The target is a core-binding (CB) domain-containing protein from Hyphomicrobiaceae, and the sequence shown may be just one domain of it. The binder is a nanobody, numbered sequentially along its chain, as is the target.

Target sequence: MRKFNAENERVKRGYIDFLRHADGKSEATIDKCAAALNRFEESTGFKPFKNFYIEQAKRFKLKLERSRNPNSGEPLSVATRGATRRLVKVFFKWLAFRPGCRSKIHPADAEYFNLTAKDKAVAHAL

Starting nanobody: QVQLVETGGGLVQPGGSLRLSCTASGFTGRISVATWYRQAPGKQRELVAVIIGRDGLTNYTDSVRGRFTISRDNTKNMVYLQMNSLKPEDTAVYYCNVDEEDSWGQGTQVTVSS

Structure prediction before any mutation:
Amino acid sequence: MRKFNAENERVKRGYIDFLRHADGKSEATIDKCAAALNRFEESTGFKPFKNFYIEQAKRFKLKLERSRNPNSGEPLSVATRGATRRLVKVFFKWLAFRPGCRSKIHPADAEYFNLTAKDKAVAHAL
Amino acid sequence: QVQLVETGGGLVQPGGSLRLSCTASGFTGRISVATWYRQAPGKQRELVAVIIGRDGLTNYTDSVRGRFTISRDNTKNMVYLQMNSLKPEDTAVYYCNVDEEDSWGQGTQVTVSS
């Protein structure tokens, strides 16, 4: 059974519209953003974006470090993990402007996606 | 490789104003998101202001709202921070970041004291 969150789908449509029309991003960039958001949603069990809290970012970073390419079996590259994390971070900076989310999400909450010394130590051990 | 250069800092009295500039060299294309951060001695770097999207949506940390204004000029790949009504607690090194690149400039020192 595929999980989804109807409110999150509406939010993602708004973000994709913003990327395409207000920010002028290419379809390839939009596809990467959509994939990054799907990875984040999977890591939270599809909880509403507007209820974001710091532990969700911690779990997401950990899951990224443990992710593997399904074809090669190799860990995702450092570049791919970095890009995915940054795409989700930009999304949360945007989300802080969305009506209905402004009282729950502050742009500084996006900083929870930054790698800490502990995050880097975990990546090294894997 | 993107290089960021912050300028416009200095020593100013409380109530004064400064305008910070950030130049993104080596960057090709339009800046989609720009963020000013600051770091006071002994503290972690904190977000001050963000501008996002072609329409220039802005937001600020609460301690600077109404006093600071972030802006940009995409024709020059420049980002600005107009700081008015400066207070001693605004003393910090100010850094810019564009499009969440992992590159950081040296920052520009802002000191507010009498």

The site is mostly helical. The target offers a hydrophobic patch (Phe18, Val90, Trp94, Phe97 and Pro107), charged helical residues (Arg86, Lys89, Lys93 and Glu111), and a loop carrying Asp23 and Lys25. The nanobody meets it with all three CDR loops and part of its framework.

Every structure and binding outcome here is a computational estimate, and none has been measured. Each trial modifies the baseline, the best design so far, and is compared with it. All replacements are in the binder.

Q: True or false: Leu57Val strengthens binding to the target.

A: False; predicted binding gets weaker. Leu57, in CDR2, rests against the target's Phe97. Valine is shorter and branches next to the backbone, so it may reach that ring less well. The variant has no reliable modelled pose to confirm this, and the starting design remains the baseline.

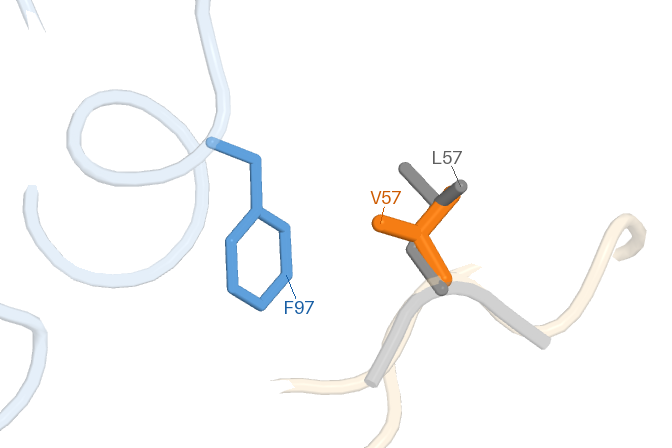
Leu57Val beside the target's Phe97, with the old side chain gray, the new one orange and target residues blue. In every panel, a dashed line is a polar contact in that particular model; some don't hold up in repeat predictions, and the text doesn't count them.

Q: Tell me if Ser32Tyr/Asp102Glu compromises binding.

A: Yes, binding is predicted to be compromised. Ser32 in CDR1 hydrogen-bonds to the target's Asp23 and Lys25, while Asp102 in CDR3 forms a salt bridge with its Arg86. Tyrosine adds a bulky ring, and glutamate lengthens the acid. The variant cannot be placed with confidence, neither replacement can be blamed separately, and the pair is dropped.

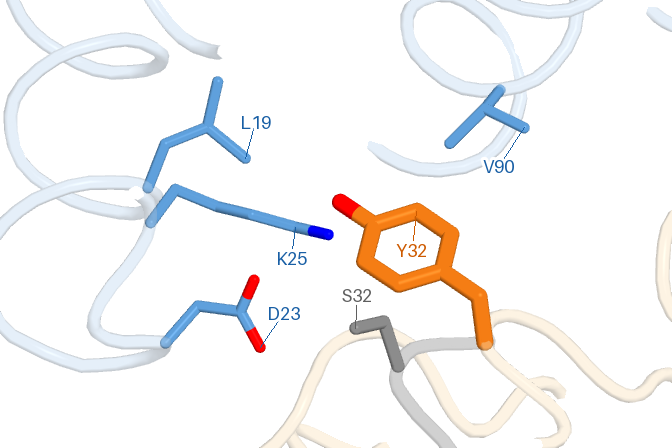
Ser32Tyr with the target's Leu19, Asp23, Lys25 and Val90.

Q: Characterise the effect of Ile52Val/Asp102Glu on binding to the target.

A: Favourable: predicted binding improves. Val52 in CDR2 keeps isoleucine's contacts with the target's Phe18, Trp94 and Phe97. Glu102 gives up the salt bridge to the target's Arg86 and only grazes Arg85. Elsewhere, the binder's Arg30 gains contact with Asp23, and its Val33 with Lys93. The smaller valine may let the binder settle differently, but neither replacement is isolated. Both enter the baseline.

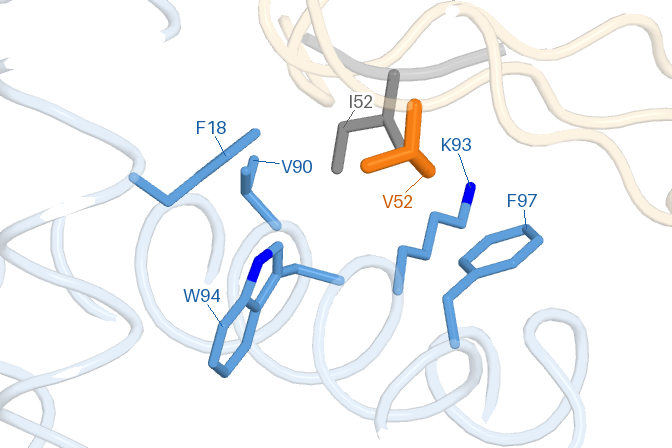
Ile52Val among the target's Phe18, Val90, Lys93, Trp94 and Phe97.

Q: Describe the binding consequence of the Arg54Tyr/Asp99Asn variant.

A: Decline, and the predicted drop is large. Arg54 in CDR2 hydrogen-bonds to the backbone of the target's His21, and Asp99 in CDR3 pairs with its Lys25. Both replacements remove a charge, and asparagine cannot form that salt bridge. No dependable pose emerges to show which loss matters more. Neither is kept.

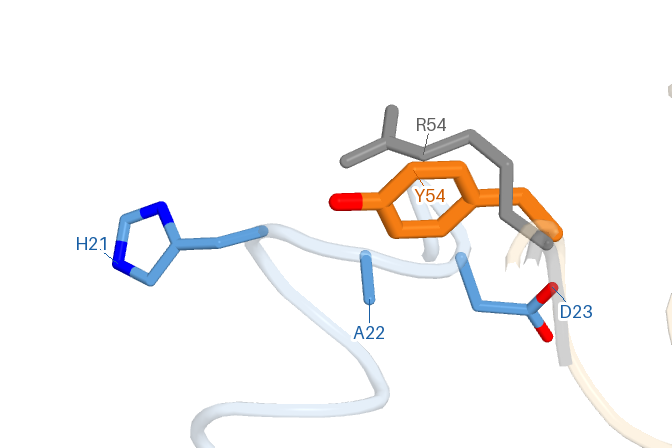
Arg54Tyr near the target's His21, Ala22 and Asp23.

Q: Good or bad for binding: Ser32Thr/Val33Thr/Thr35Val?

A: Bad, by a wide predicted margin. In the baseline's CDR1, Ser32 hydrogen-bonds to the target's Asp23, Val33 leans on its Lys93, and Thr35 hydrogen-bonds to that same lysine. The replacements add a methyl at 32, make 33 polar and remove the hydroxyl at 35. Disturbing the lysine's partners is a plausible cause, though the pose is too uncertain to tell. The baseline stands.

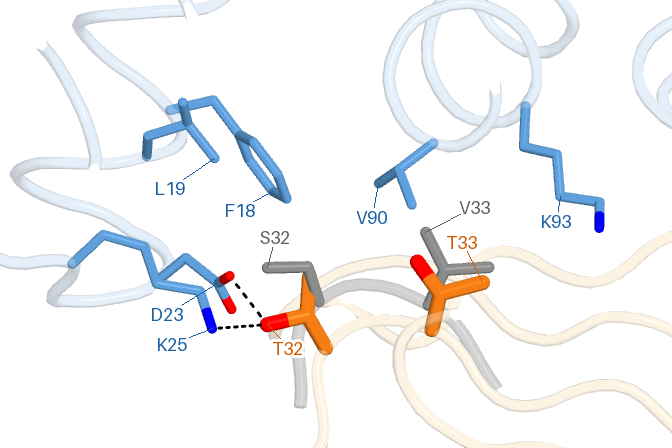
Ser32Thr and Val33Thr with the target's Phe18, Asp23, Lys25, Val90 and Lys93.

Q: True or false: Ser32Met strengthens binding to the target.

A: False; binding is modelled as weaker. Serine's hydrogen bond to the target's Asp23 gives way to methionine lying against Phe18, Leu19, Asp23 and Val90. In this setting, the broader contact apparently does not repay the lost polar bond. Ser32 stays.

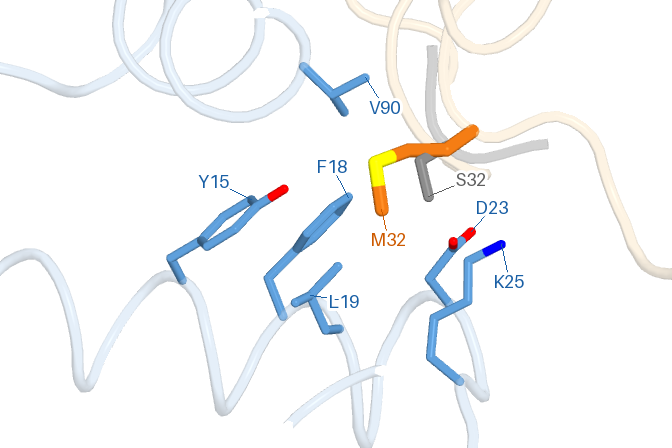
Ser32Met among the target's Phe18, Leu19, Asp23 and Val90.

Q: Tell me if Val50Ile compromises binding.

A: Yes, severely, according to the prediction. Val50 in CDR2 sits against the target's Phe97 and Pro107. Isoleucine is similarly hydrophobic and just one carbon larger, which suggests there is little spare room here. Without a trustworthy pose, crowding remains an inference. Valine is retained.

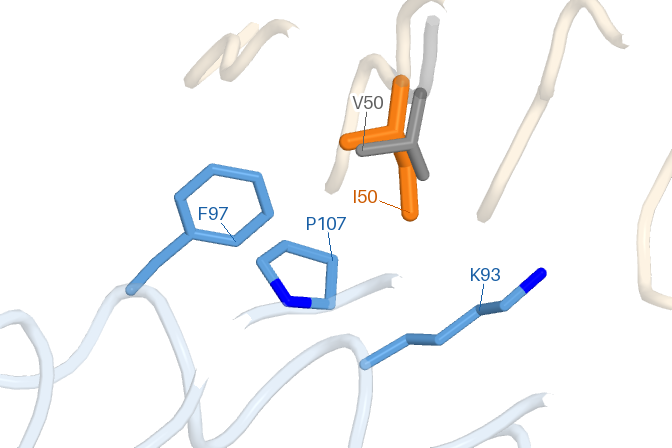
Val50Ile beside the target's Lys93, Phe97 and Pro107.

Q: Characterise the effect of Ile31Arg/Gly53Thr/Asp99Leu on binding to the target.

A: Unfavourable: predicted binding suffers greatly. Ile31 in CDR1 only brushes the target's Asp23, and Gly53 in CDR2 only brushes its Phe18. Arginine adds charge, threonine restricts a flexible backbone position, and leucine removes Asp99's means of pairing with the target's Lys25. The model finds no convincing pose. Like Arg54Tyr/Asp99Asn, this variant hints that the acid matters without isolating it, and it is discarded.

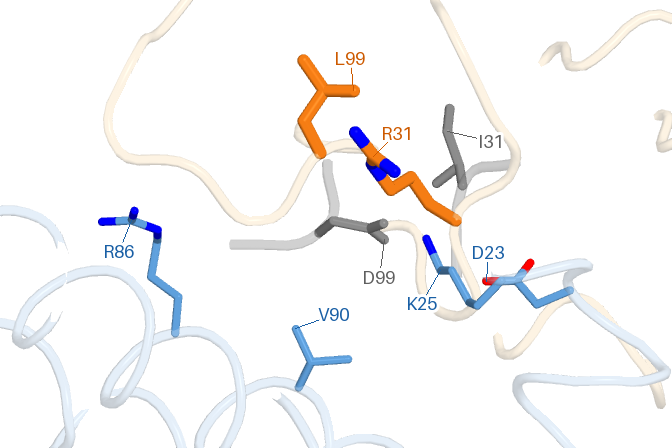
Asp99Leu and Ile31Arg with the target's Asp23, Lys25, Arg86 and Val90.

Q: Describe the binding consequence of the Arg54Phe/Leu57Ile variant.

A: Decline, a steep one in the prediction. Phe54 cannot make arginine's hydrogen bond to the backbone of the target's His21 and merely skims Ala22 and Asp23. Ile57 still meets the target's Phe97. The binder's Val33 gains contact with Val90, but its framework Tyr60 loses a backbone hydrogen bond to His106. The lost bonds may explain the result, and the baseline is unchanged.

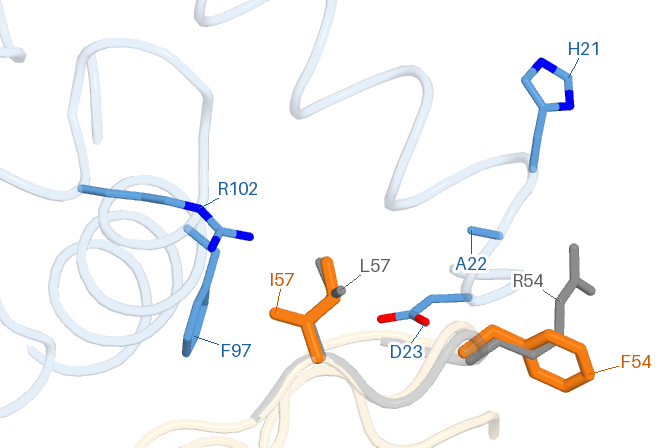
Arg54Phe and Leu57Ile with the target's His21, Ala22, Asp23 and Phe97.

Q: Good or bad for binding: Glu100Trp/Glu101Asp?

A: Bad; computed binding falls sharply. Glu100 in CDR3 lies along the target's Arg86, Lys89, Val90 and Lys93, forming salt bridges with both lysines, though close to the like-charged Glu111. Trp100 instead contacts Lys25, Arg86, Leu87 and Val90, with a backbone hydrogen bond to Arg86. Asp101 loses glutamate's salt bridge to Arg86 and finds no lasting partner.

The binder's Glu102 picks up contact with Arg86 and a salt bridge to Arg85, and its Val33 meets Val90. These gains seem not to offset the lost charge pairs, and both replacements are dropped.

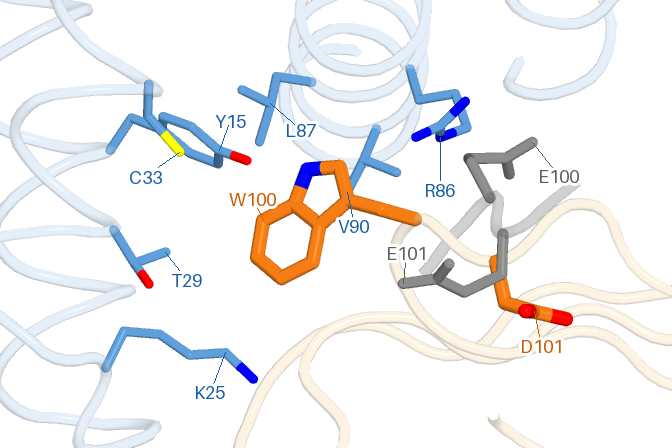
Glu100Trp and Glu101Asp with the target's Lys25, Arg86, Leu87 and Val90.

Q: True or false: Leu57Ile strengthens binding to the target.

A: False; predicted binding gets much weaker, and the pose is uncertain. Isoleucine matches leucine in size but, like valine, branches next to the backbone, so shape probably matters beside the target's Phe97. This replacement could also account for the Arg54Phe/Leu57Ile result without any penalty from Phe54. Leu57 stays.

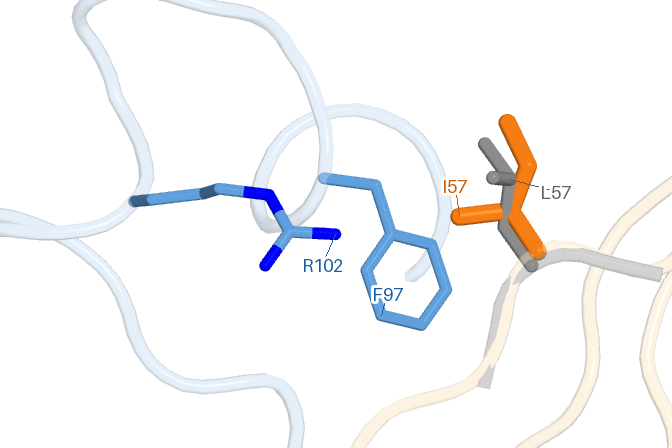
Leu57Ile near the target's Phe97 and Arg102.

Q: Tell me if Val52Asn compromises binding.

A: Yes, the model has binding compromised. Valine nestles among the target's Phe18, Trp94 and Phe97, whereas asparagine keeps only Phe97. A polar amide is probably a poor match for this aromatic cluster. The binder's Leu47 newly reaches Glu111 and its Arg54 reaches Phe18, apparently without making up the loss. Val52 is kept.

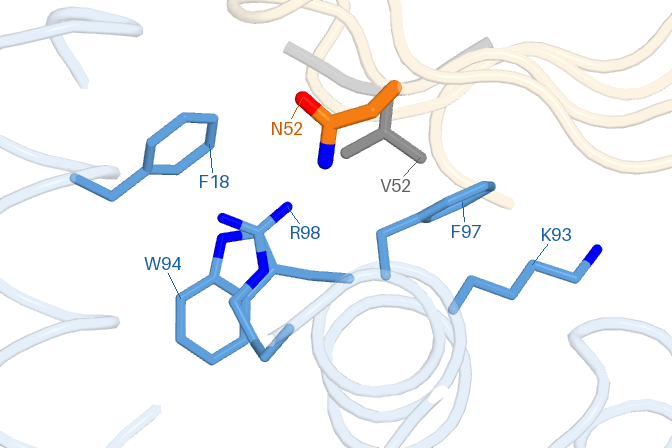
Val52Asn with the target's Phe18, Trp94 and Phe97.

Q: Characterise the effect of Thr28Arg/Ser32Met/Glu100Phe on binding to the target.

A: Favourable: binding is expected to improve. Position 28 in CDR1 has no stable target contact before or after. Met32 trades the hydrogen bond to the target's Asp23 for contact with Phe18 and Ala22. Phe100 gives up the salt bridges to Lys89 and Lys93, leaves the like-charged Glu111 behind, and settles among Leu19, Lys25, Thr29, Cys33, Leu87 and Val90, with a backbone hydrogen bond to Arg86. The binder's Val33, Leu47 and Glu102 gain contact with Val90, Glu111 and Arg86 respectively, while its Arg30 loosens from Asp23.

Burying the phenyl ring in this largely nonpolar pocket is a plausible source of the gain, especially since Ser32Met alone does worse, but no variant isolates it. All three join the baseline.

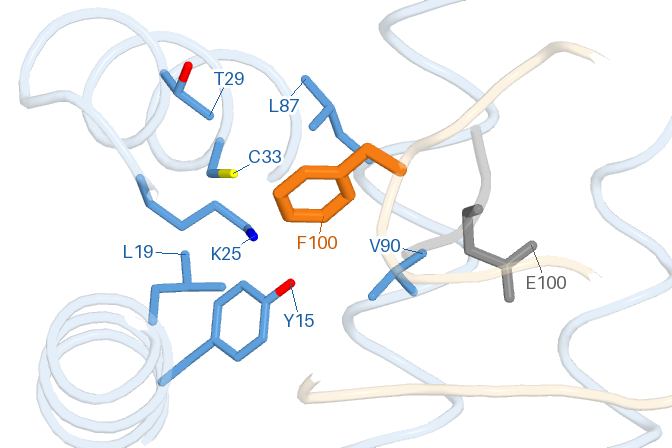
Glu100Phe among the target's Leu19, Lys25, Thr29, Cys33, Leu87 and Val90, with the old binder laid onto the new pose.

Q: Describe the binding consequence of the Leu57Arg/Glu102Ala variant.

A: Decline, predicted to be severe. Arginine puts a long, charged side chain where Leu57 meets the target's Phe97, and alanine removes the acid that now forms a salt bridge with its Arg86. Either could be costly, and there is no credible pose to distinguish them. Neither goes forward.

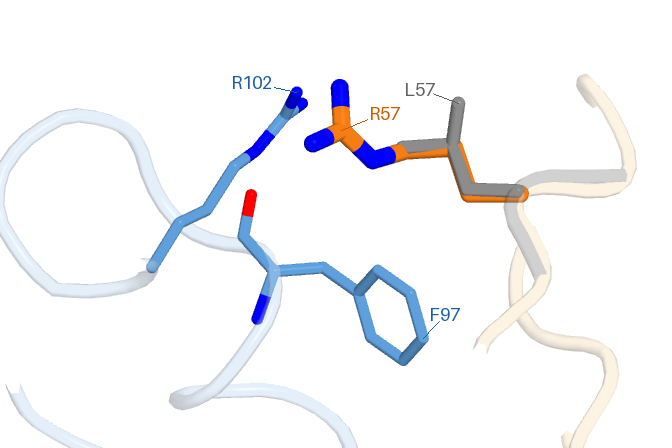
Leu57Arg near the target's Phe97 and Arg102, with the variant laid onto the earlier design's pose.

Q: Good or bad for binding: Met32Thr/Arg54Ser?

A: Bad, and markedly so in the model. Thr32 keeps contact with the target's Phe18, loses Ala22, and gains Asp23 along with hydrogen bonds to Asp23 and Lys25. Arg54 has no persistent contact in this baseline, and Ser54 only just reaches Ala22. The contacts do not explain so large a drop. The pair is set aside.

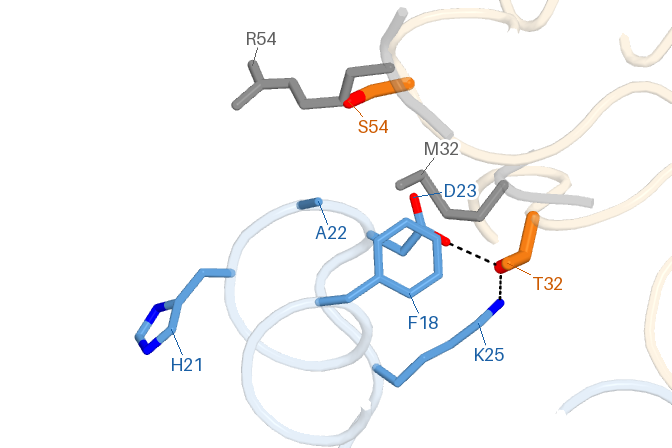
Met32Thr and Arg54Ser with the target's Phe18, Ala22, Asp23 and Lys25.

Q: True or false: Arg30Ser/Phe100Ile/Glu102Gly strengthens binding to the target.

A: False; computed binding is far weaker. Arg30 in CDR1 has only glancing contact with the target's Ala22, Asp23 and Lys25. Isoleucine may underfill the pocket that Phe100 occupies, and glycine cannot keep Glu102's salt bridge to the target's Arg86. With the pose unresolved, the cost cannot be apportioned. The baseline holds.

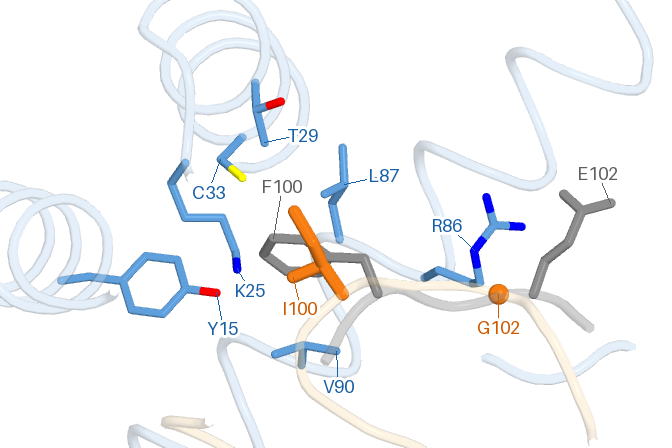
Phe100Ile and Glu102Gly with the target's Thr29, Cys33, Arg86, Leu87 and Val90.

Q: Tell me if Glu102Asp compromises binding.

A: It doesn't; it is predicted to strengthen it. Aspartate, the starting residue, keeps both the contact and the salt bridge with the target's Arg86, and the binder's Arg54 gains contact with His21. The shorter acid may hold the same charge pair with less flexibility, though the contacts alone do not settle this. Asp102 enters the baseline.

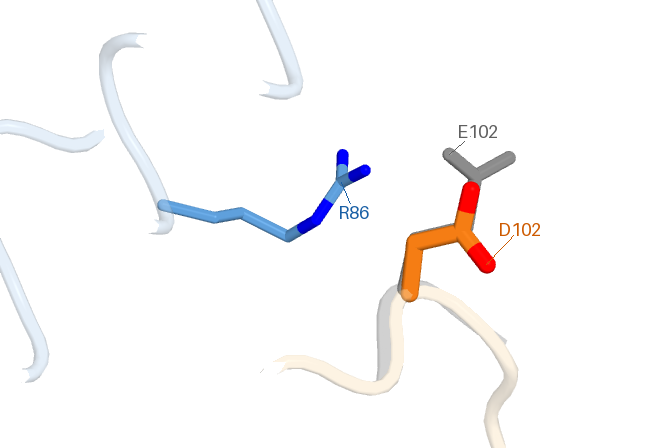
Glu102Asp beside the target's Arg86.

That baseline is the best design overall. It differs from the start by Thr28Arg/Ser32Met/Ile52Val/Glu100Phe, has a confidently modelled interface, and is predicted to bind far better.

Final nanobody: QVQLVETGGGLVQPGGSLRLSCTASGFRGRIMVATWYRQAPGKQRELVAVIVGRDGLTNYTDSVRGRFTISRDNTKNMVYLQMNSLKPEDTAVYYCNVDFEDSWGQGTQVTVSS

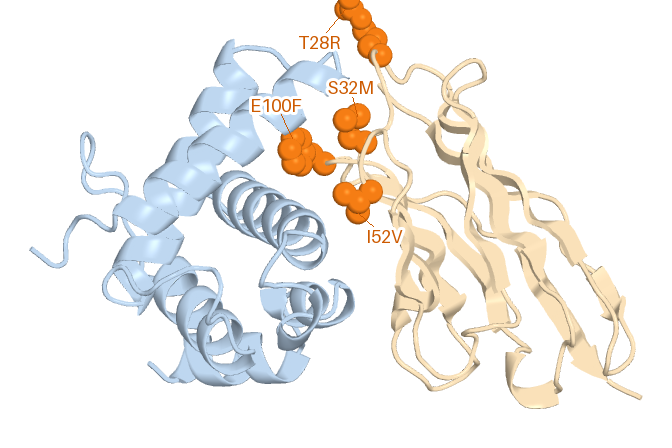
The whole final complex, with the target pale blue, the binder pale orange and side chains that differ from the start as orange spheres.

The predictions favour closely fitted hydrophobic side chains against the target's aromatic patch: valine at binder position 50 against Phe97 and Pro107, valine at 52 among Phe18, Trp94 and Phe97, and leucine at 57 on Phe97. They also favour phenylalanine at 100, in the pocket lined by Leu19, Cys33, Leu87 and Val90, together with methionine at 32 beside Phe18 and Ala22. Support for these last two comes only in combination, alongside Arg28, which makes no steady contact.

Around that core, the favoured design supplies matched polar partners. Its Asp99 pairs with the target's Lys25, and its Asp102 pairs with Arg86, where aspartate outperforms glutamate in the final setting. Its Thr35 and framework Tyr37 hydrogen-bond to Lys93, with Tyr37 also bonding to Glu111. Its Arg30 and Arg54 hold the target's His21 to Asp23 stretch, and the backbone at Tyr60 bonds to His106.

The predictions most clearly discourage isoleucine at 50, asparagine at 52, and valine or isoleucine at 57. Less directly, since these changes come only in groups, they argue against removing the acids at 99 and 102, the hydroxyl at 35 or the arginine at 54, and against tryptophan or isoleucine at 100.